The site on HxsD, a His-Xaa-Ser system protein from Pasteurellaceae, poses a problem of mixed chemistry. Its helices expose leucines and tyrosines right beside glutamates, and the neighboring loops add more charged and polar groups. A binder has to cover the greasy surface without leaving those groups stripped of water and short of partners.

Target sequence: MSILDKNSIDIINIEGNQCFLIITDHLEWNDEHLYFLKDKLNLYLYYLESGEVYLNTSEAKEKEMVIKLICKFKPRKYDMIILNNIKDALKTQNVDFIYEIAIK

Starting nanobody (VHH): QVQLQESGGGLVQAGGSLRLSCTTSGFTSPPRSVSWFRQAPGEEREFVGAILRLFDVTYYADSVKGRFTISRDNAKNTFYLQMNSLKTEDTAVYYCAALAPSNSGGGGRINILYWGQGTQVTVSS

Folding the sequences together gives this model.
Amino acid sequence: MSILDKNSIDIINIEGNQCFLIITDHLEWNDEHLYFLKDKLNLYLYYLESGEVYLNTSEAKEKEMVIKLICKFKPRKYDMIILNNIKDALKTQNVDFIYEIAIK
Amino acid sequence: QVQLQESGGGLVQAGGSLRLSCTTSGFTSPPRSVSWFRQAPGEEREFVGAILRLFDVTYYADSVKGRFTISRDNAKNTFYLQMNSLKTEDTAVYYCAALAPSNSGGGGRINILYWGQGTQVTVSS
Repeated sequence: MSILDKNSIDIINIEGNQCFLIITDHLEWNDEHLYFLKDKLNLYLYYLESGEVYLNTSEAKEKEMVIKLICKFKPRKYDMIILNNIKDALKTQNVDFIYEIAIK
Repeated sequence: QVQLQESGGGLVQAGGSLRLSCTTSGFTSPPRSVSWFRQAPGEEREFVGAILRLFDVTYYADSVKGRFTISRDNAKNTFYLQMNSLKTEDTAVYYCAALAPSNSGGGGRINILYWGQGTQVTVSS
């Protein structure tokens, strides 16, 4: 349901040639938030690497895979460095990572 | 040419054990992760467990936790599914699968889940 839920994928959205696995993130940025993000990403990577996403969502087959973080709060400069490192690491595994600030 | 080959299936009595093997070949880089799925007649294919390269972590479906163990032998490009305390409900065709970049055309931006041909496990009461 959200970044705090270690057992679920929050949202799967297919747009064109891309499959988005979306994390909904309502937390203010601090070290505890980064800890929850790491746990949530591990779940998302399991879902991708195991192949379960393709069996449970057939429309995801042959799509470019993207993990998208939708944040309520803007990352601090330090957090953006960590997010960029995550993006670079996931790219080497053929998965894109992006983040957006939810507009409200 | 990418191939996954399962072996080790057969007939076993309930409470018994069986070890399946999944040997991989033909990948540009040998897979470091493998998933096991199973399918009983008339049912959808279901996840059994996986060994992932992310921290060498293993995951298991609730129905097999504590009874099944996945391991890897890098030197042989082989993954194992050790099945203990088998139940009649474990009867199914067992498949291994590996995720890898597509070999066709596109420069590898799209990942494909490659499957073995399956091996039958039959658990009699």

All structures and binding effects here are model predictions, and experiments might show otherwise. Residues are numbered sequentially along each chain, not by an antibody scheme.

At the start, the binder's CDR1 and CDR2 gathered around target Y46, E49 and S50, while CDR3 reached target Y54, E62, E64 and N94. Framework aromatics covered target Y46, E52 and L55.

## F to H at position 55

For this CDR2 swap, the model expected binding to fall sharply. The binder's F55 had no steady target contact, yet with histidine no reliable complex emerged. Lost contacts cannot explain that, though a more polar ring may be unwelcome here.

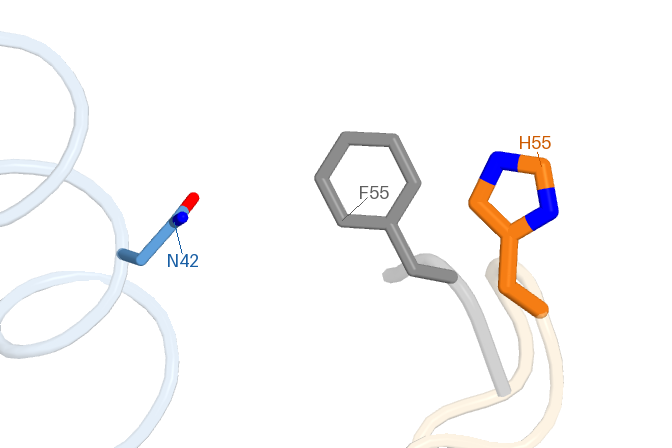
F (gray) to H (orange) at position 55, laid onto the earlier pose, with target N42 in blue. These views use one predicted model apiece and draw its polar contacts as dashes; a bond that most other predictions lack is treated as absent in the text.

## F to L at position 55

With leucine here, the predicted association improved. Unlike phenylalanine, it nestled against target N42, L45 and Y46, suggesting that a branched aliphatic shape fitted this helical surface better. Binder L54 also gained contacts with target E49 and Q93, and binder N111 a hydrogen bond to the Q93 backbone. This mutant became the best design so far.

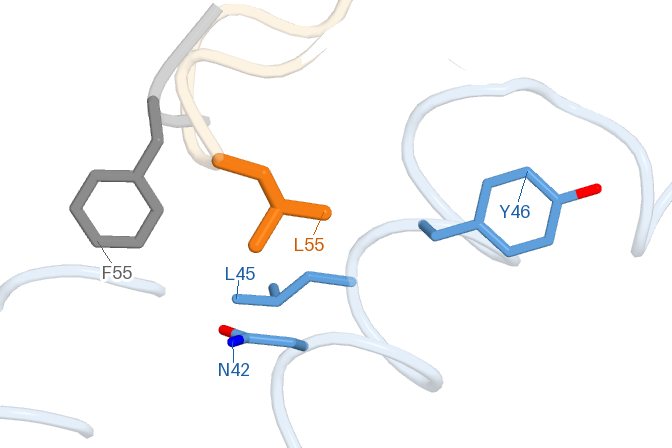
F to L at position 55, with target N42, L45 and Y46.

## I to L at position 110

Against the best design so far, this CDR3 mutant was predicted to bind far more weakly. Isoleucine had rested against target E62, whereas leucine left the binder without a dependable placement. The two are isomers, so shape may have mattered, but the contacts do not show how.

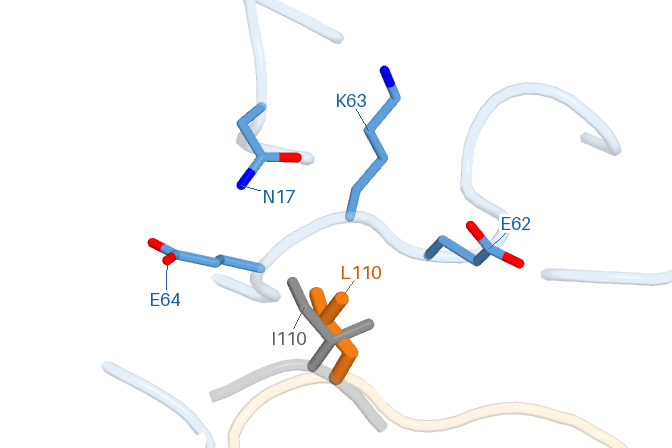
I to L at position 110, with target N17, E62, K63 and E64.

## L to A at position 54

This CDR2 swap seemed to do little to predicted binding and was not kept. Alanine preserved both the backbone hydrogen bond to target E49 and the contact with target Q93, so the rest of the leucine apparently added little. Elsewhere, binder L113 picked up target Y54, while binder N111 lost its bond to Q93.

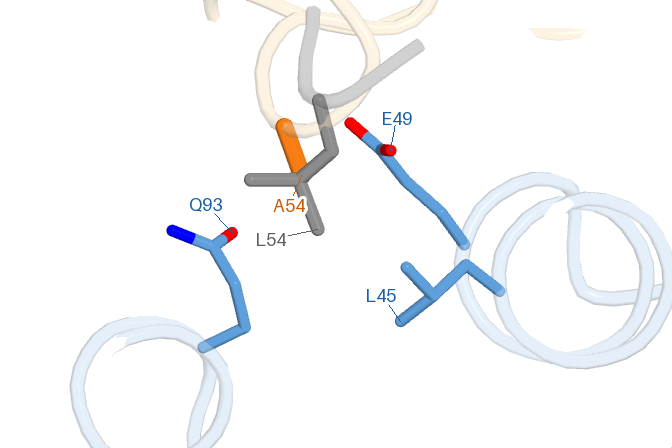
L to A at position 54, with target L45, E49 and Q93.

## S to R at position 33

For this CDR1 mutant, expected binding was far weaker than that of the best design so far. Serine had sat against target E49 and hydrogen-bonded to it. Arginine could in principle pair with that glutamate, but no credible complex formed, probably for lack of room.

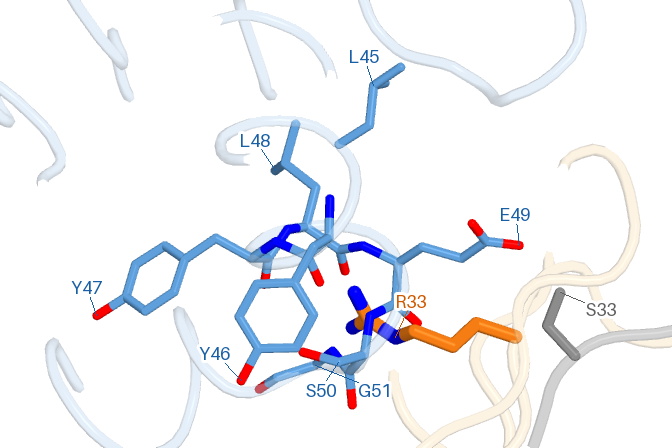
S to R at position 33, laid onto the earlier pose, with target L45 through G51.

## G to S at position 108

Serine at this CDR3 position was expected to leave affinity intact. The hydrogen bond to target N94 came from the backbone and survived the swap, while the new hydroxyl found no target partner. Glycine stayed.

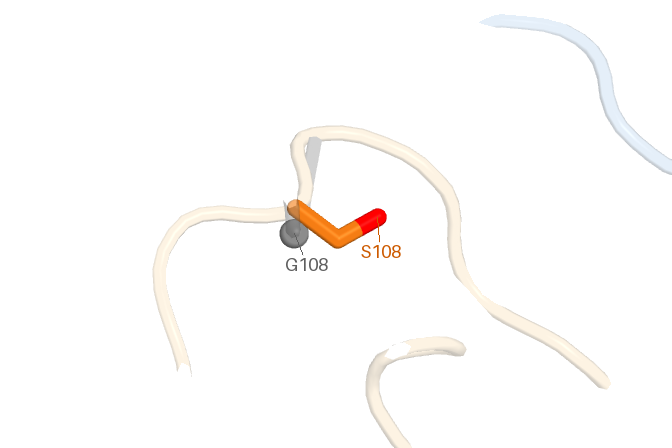
G to S at position 108, with no target residue near enough to draw.

## N to I at position 111

The model expected binding to drop steeply with this CDR3 swap. Asparagine had hydrogen-bonded to target N94 and the backbone of target Q93. Isoleucine's side chain can make neither bond, which plausibly explains why the mutant had no trustworthy pose.

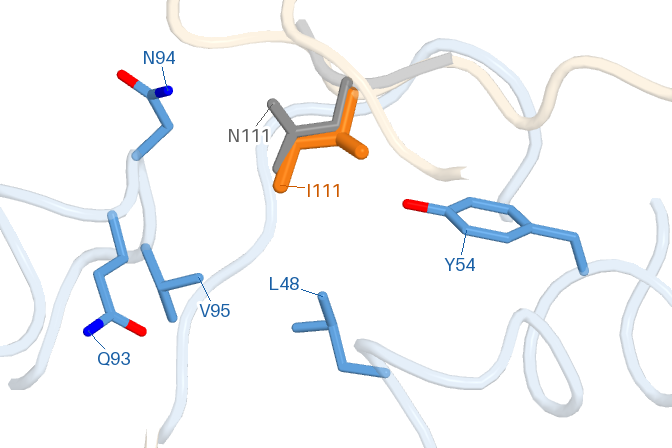
N to I at position 111, with target L48, Y54, Q93 and N94.

## L to G at position 52

With glycine at this CDR2 position, the modelled association deteriorated badly. Leucine had lain across target Y46, E49 and S50, and without it the binder could not be placed reliably. Glycine probably both left a gap and loosened the loop.

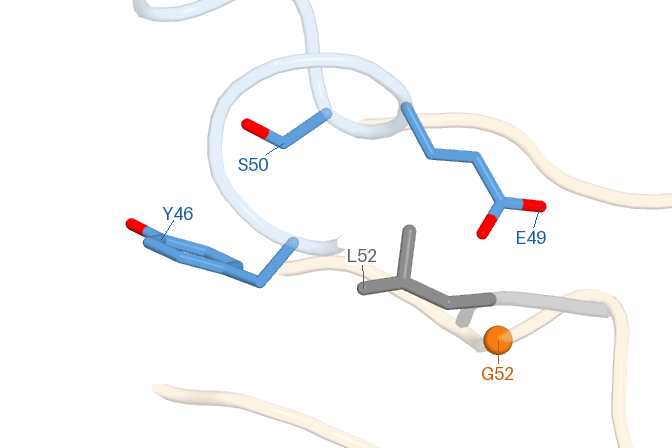
L to G at position 52, laid onto the earlier pose, with target Y46, E49 and S50.

## G to Y at position 108

Compared with the best design so far, this mutant was predicted to bind more weakly. Tyrosine reached target E64, and binder I112 and L113 gained contacts with target E62 and Y54, but the backbone bond from position 108 to target N94 disappeared. Since serine had preserved both that bond and predicted binding, the added packing seems to have been a poor trade.

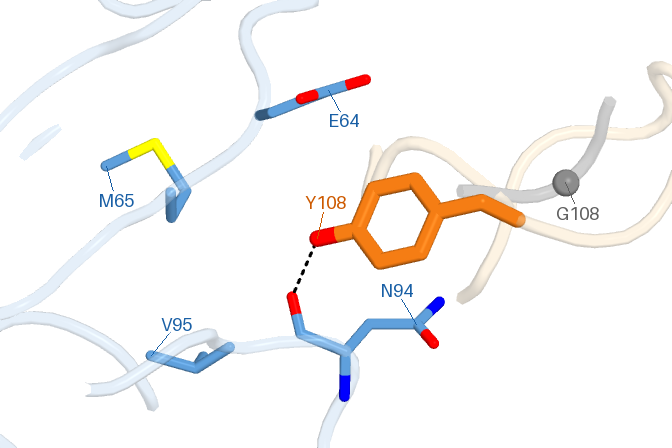
G to Y at position 108, with the old binder laid onto the new pose near target E64 and N94.

## I to T at position 110

This swap seemed to hurt predicted binding severely. Where isoleucine had leaned on target E62, threonine gave no convincing complex. Threonine branches at the same carbon as isoleucine, so that branching alone was apparently not enough.

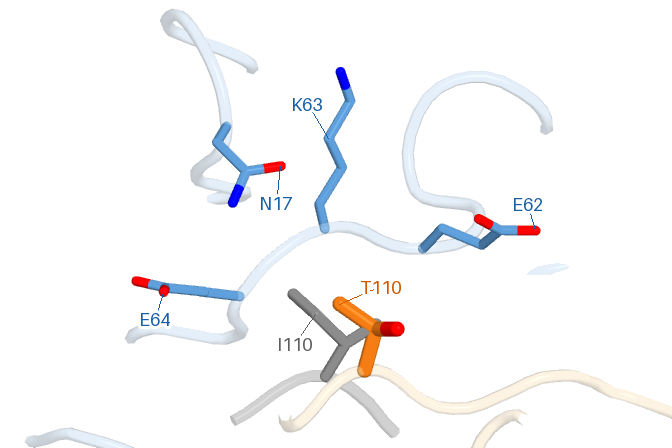
I to T at position 110, with target N17, E62, K63 and E64.

## Y to P at position 59

For this CDR2 mutant, expected binding was stronger than that of the best design so far, and the swap was carried forward. Proline touched target Y46, as tyrosine had. Elsewhere, binder L55 gained a backbone hydrogen bond to target E49, and binder I112 and L113 met target E62 and Y54, though binder N111 lost its packing against target N94. Proline may have favored a better seating of the loops, but its own contact does not explain the gain.

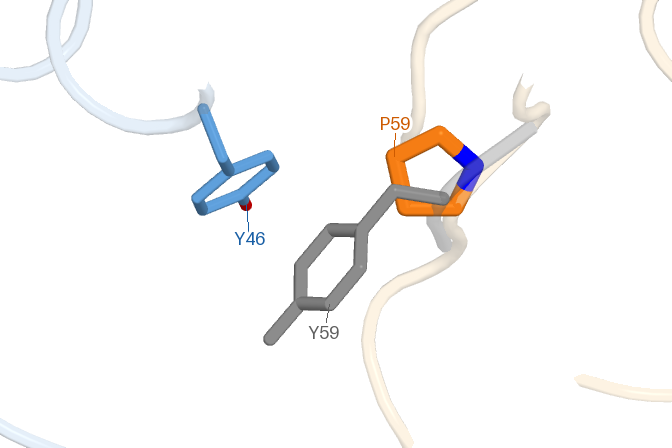
Y to P at position 59, with target Y46.

## S to H at position 35

Histidine at this CDR1 position was expected to lower affinity greatly. Serine had hydrogen-bonded to the backbone of target S50, and the mutant found no reliable seat on the target. A side chain as short as serine must come close to make that bond, so there was probably no space for a ring.

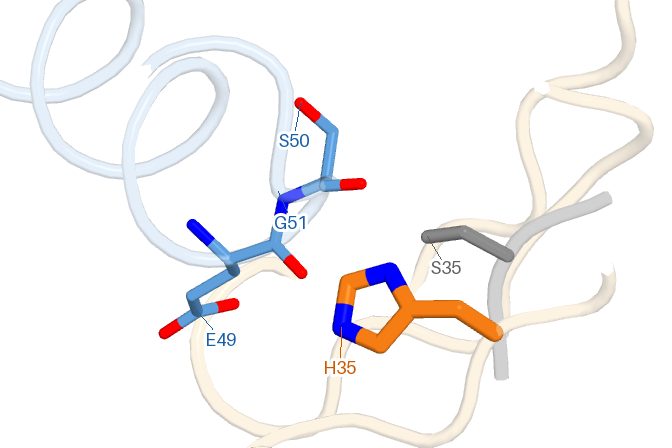
S to H at position 35, with target E49, S50 and G51.

## I to K at position 112

For this CDR3 swap, the model expected binding to hold. Isoleucine had lain against target E62, while lysine, despite its complementary charge, made no lasting contact. Binder N111 regained its packing against target N94. The isoleucine contact therefore looked dispensable, but the swap was not kept.

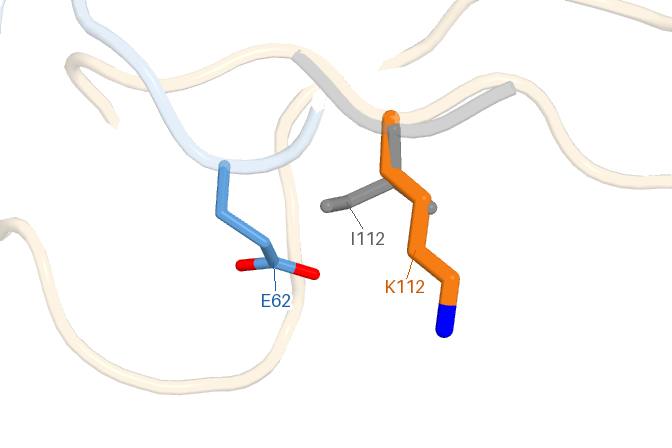
I to K at position 112, with target E62.

## L to R at position 99

With arginine at this CDR3 position, the predicted association worsened drastically. Leucine had pressed against target Y54, a natural partner for a hydrophobic side chain. The mutant could not be placed with any certainty, perhaps because it put a long, charged group where there was little room or water.

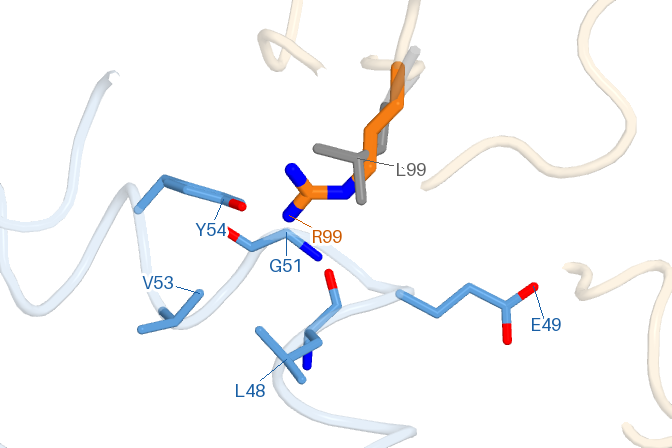
L to R at position 99, laid onto the earlier pose, with target L48, E49, G51, V53 and Y54.

## I to D at position 110

This mutant and the best design so far were predicted to bind about equally, so isoleucine stayed. Aspartate gave up the packing against target E62 and K63 and put a like charge near E62, and the pose shifted. Binder R32 gained a salt bridge with target E49, and binder S33 moved its hydrogen bond to the E49 backbone, while binder R53 and L54 lost their backbone bonds to that glutamate. The rearrangement may have offset the repulsion, so the tie is poor evidence that aspartate suits this spot.

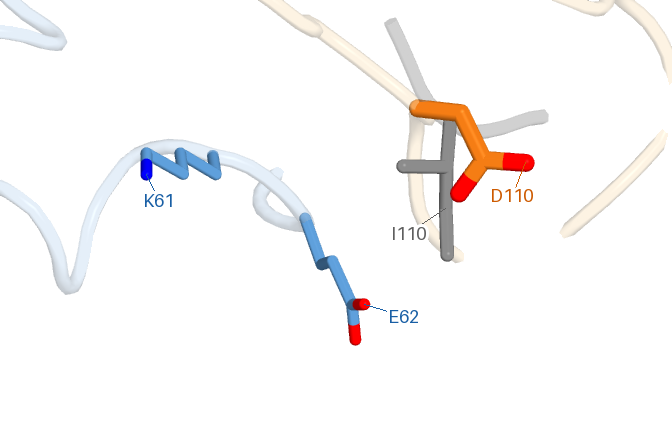
I to D at position 110, with the old binder laid onto the new pose near target K61 and E62.

## L to F at position 54

This swap seemed to help predicted binding, and the mutant became the best design so far. Phenylalanine kept the backbone bond to target E49 and the contact with target Q93, and also reached target L45. Binder N111 again packed against target N94, while binder W115 lost target L55. Since alanine and leucine had performed alike, the gain plausibly came from the ring covering hydrophobic surface that neither reached.

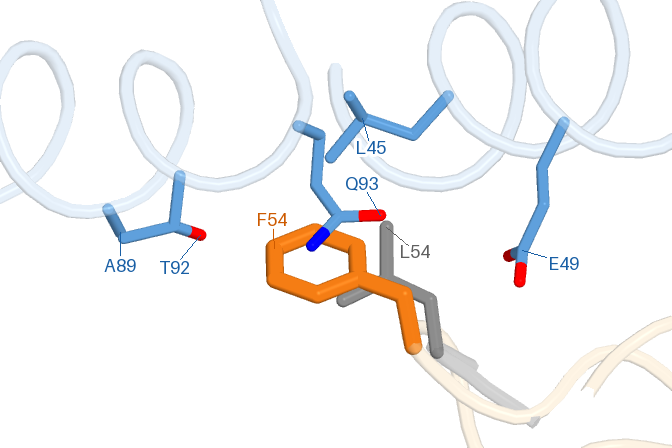
L to F at position 54, with target L45, E49, A89, T92 and Q93.

## F to P at position 54

For this mutant, expected binding was far weaker than that of the best design so far. Proline still touched target Q93 but lost target L45 and the backbone bond to target E49. Binder S33 and R53 also lost their bonds to E49, and binder L52 its contact with target S50. Unlike alanine, proline has no backbone NH to donate, which probably unsettled the whole network around the glutamate.

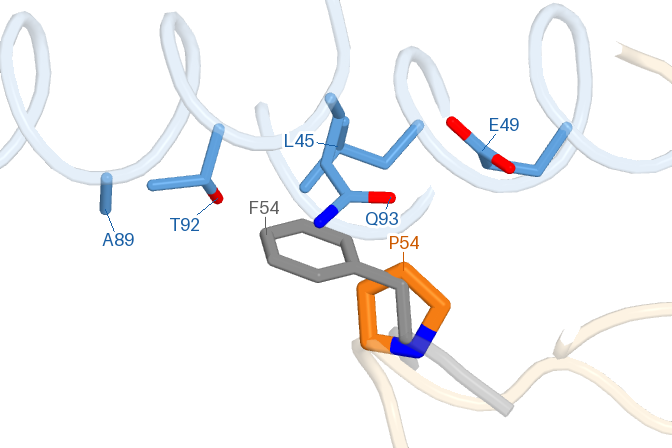
F to P at position 54, with target L45, E49, A89, T92 and Q93.

## I to V at position 110

Valine was expected to leave affinity about where it was, and was not kept. It met target E62 and K63 just as isoleucine had. Set beside leucine and threonine, this suggests that holding this pose took a side chain both nonpolar and branched at the beta carbon.

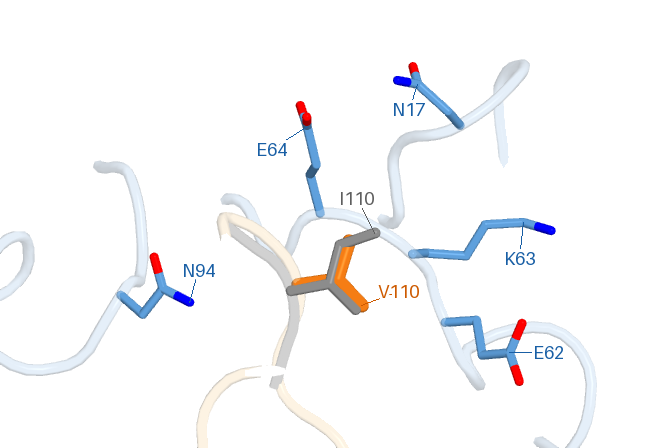
I to V at position 110, with target N17, E62, K63, E64 and N94.

## The final design

The best design overall carried three CDR2 swaps: L to F at position 54, F to L at position 55 and Y to P at position 59. It was predicted to bind far better than the start, with a confidently modelled interface.

Final sequence: QVQLQESGGGLVQAGGSLRLSCTTSGFTSPPRSVSWFRQAPGEEREFVGAILRFLDVTPYADSVKGRFTISRDNAKNTFYLQMNSLKTEDTAVYYCAALAPSNSGGGGRINILYWGQGTQVTVSS

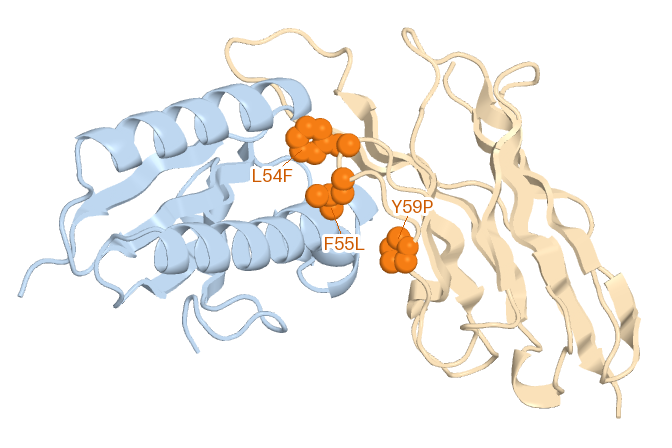
The final complex, with the target pale blue, the binder pale orange and the side chains that differ from the start as orange spheres.

## What this target wants

The predictions favor a binder organized around target E49, with hydrogen bonds from binder S33 and the backbone of positions 53 to 55. Hydrophobic packing surrounds that polar center: leucines at binder positions 52 and 55 and phenylalanine at 54 together cover target L45 and Y46, and leucine at 99 meets target Y54. Proline is preferred to tyrosine at 59, and small serines suit 33 and 35. In CDR3, the predictions favor asparagine at 111 to bond with target Q93 and N94, isoleucine or valine at 110, and glycine or serine at 108, while 112 tolerates lysine.

They argue against bulk at binder positions 33, 35 and 108, glycine at 52, proline at 54, histidine at 55, arginine at 99, leucine or threonine at 110, and a nonpolar side chain at 111. Nor do they reward simply placing a positive charge beside a target glutamate, which helped at neither 33 nor 112.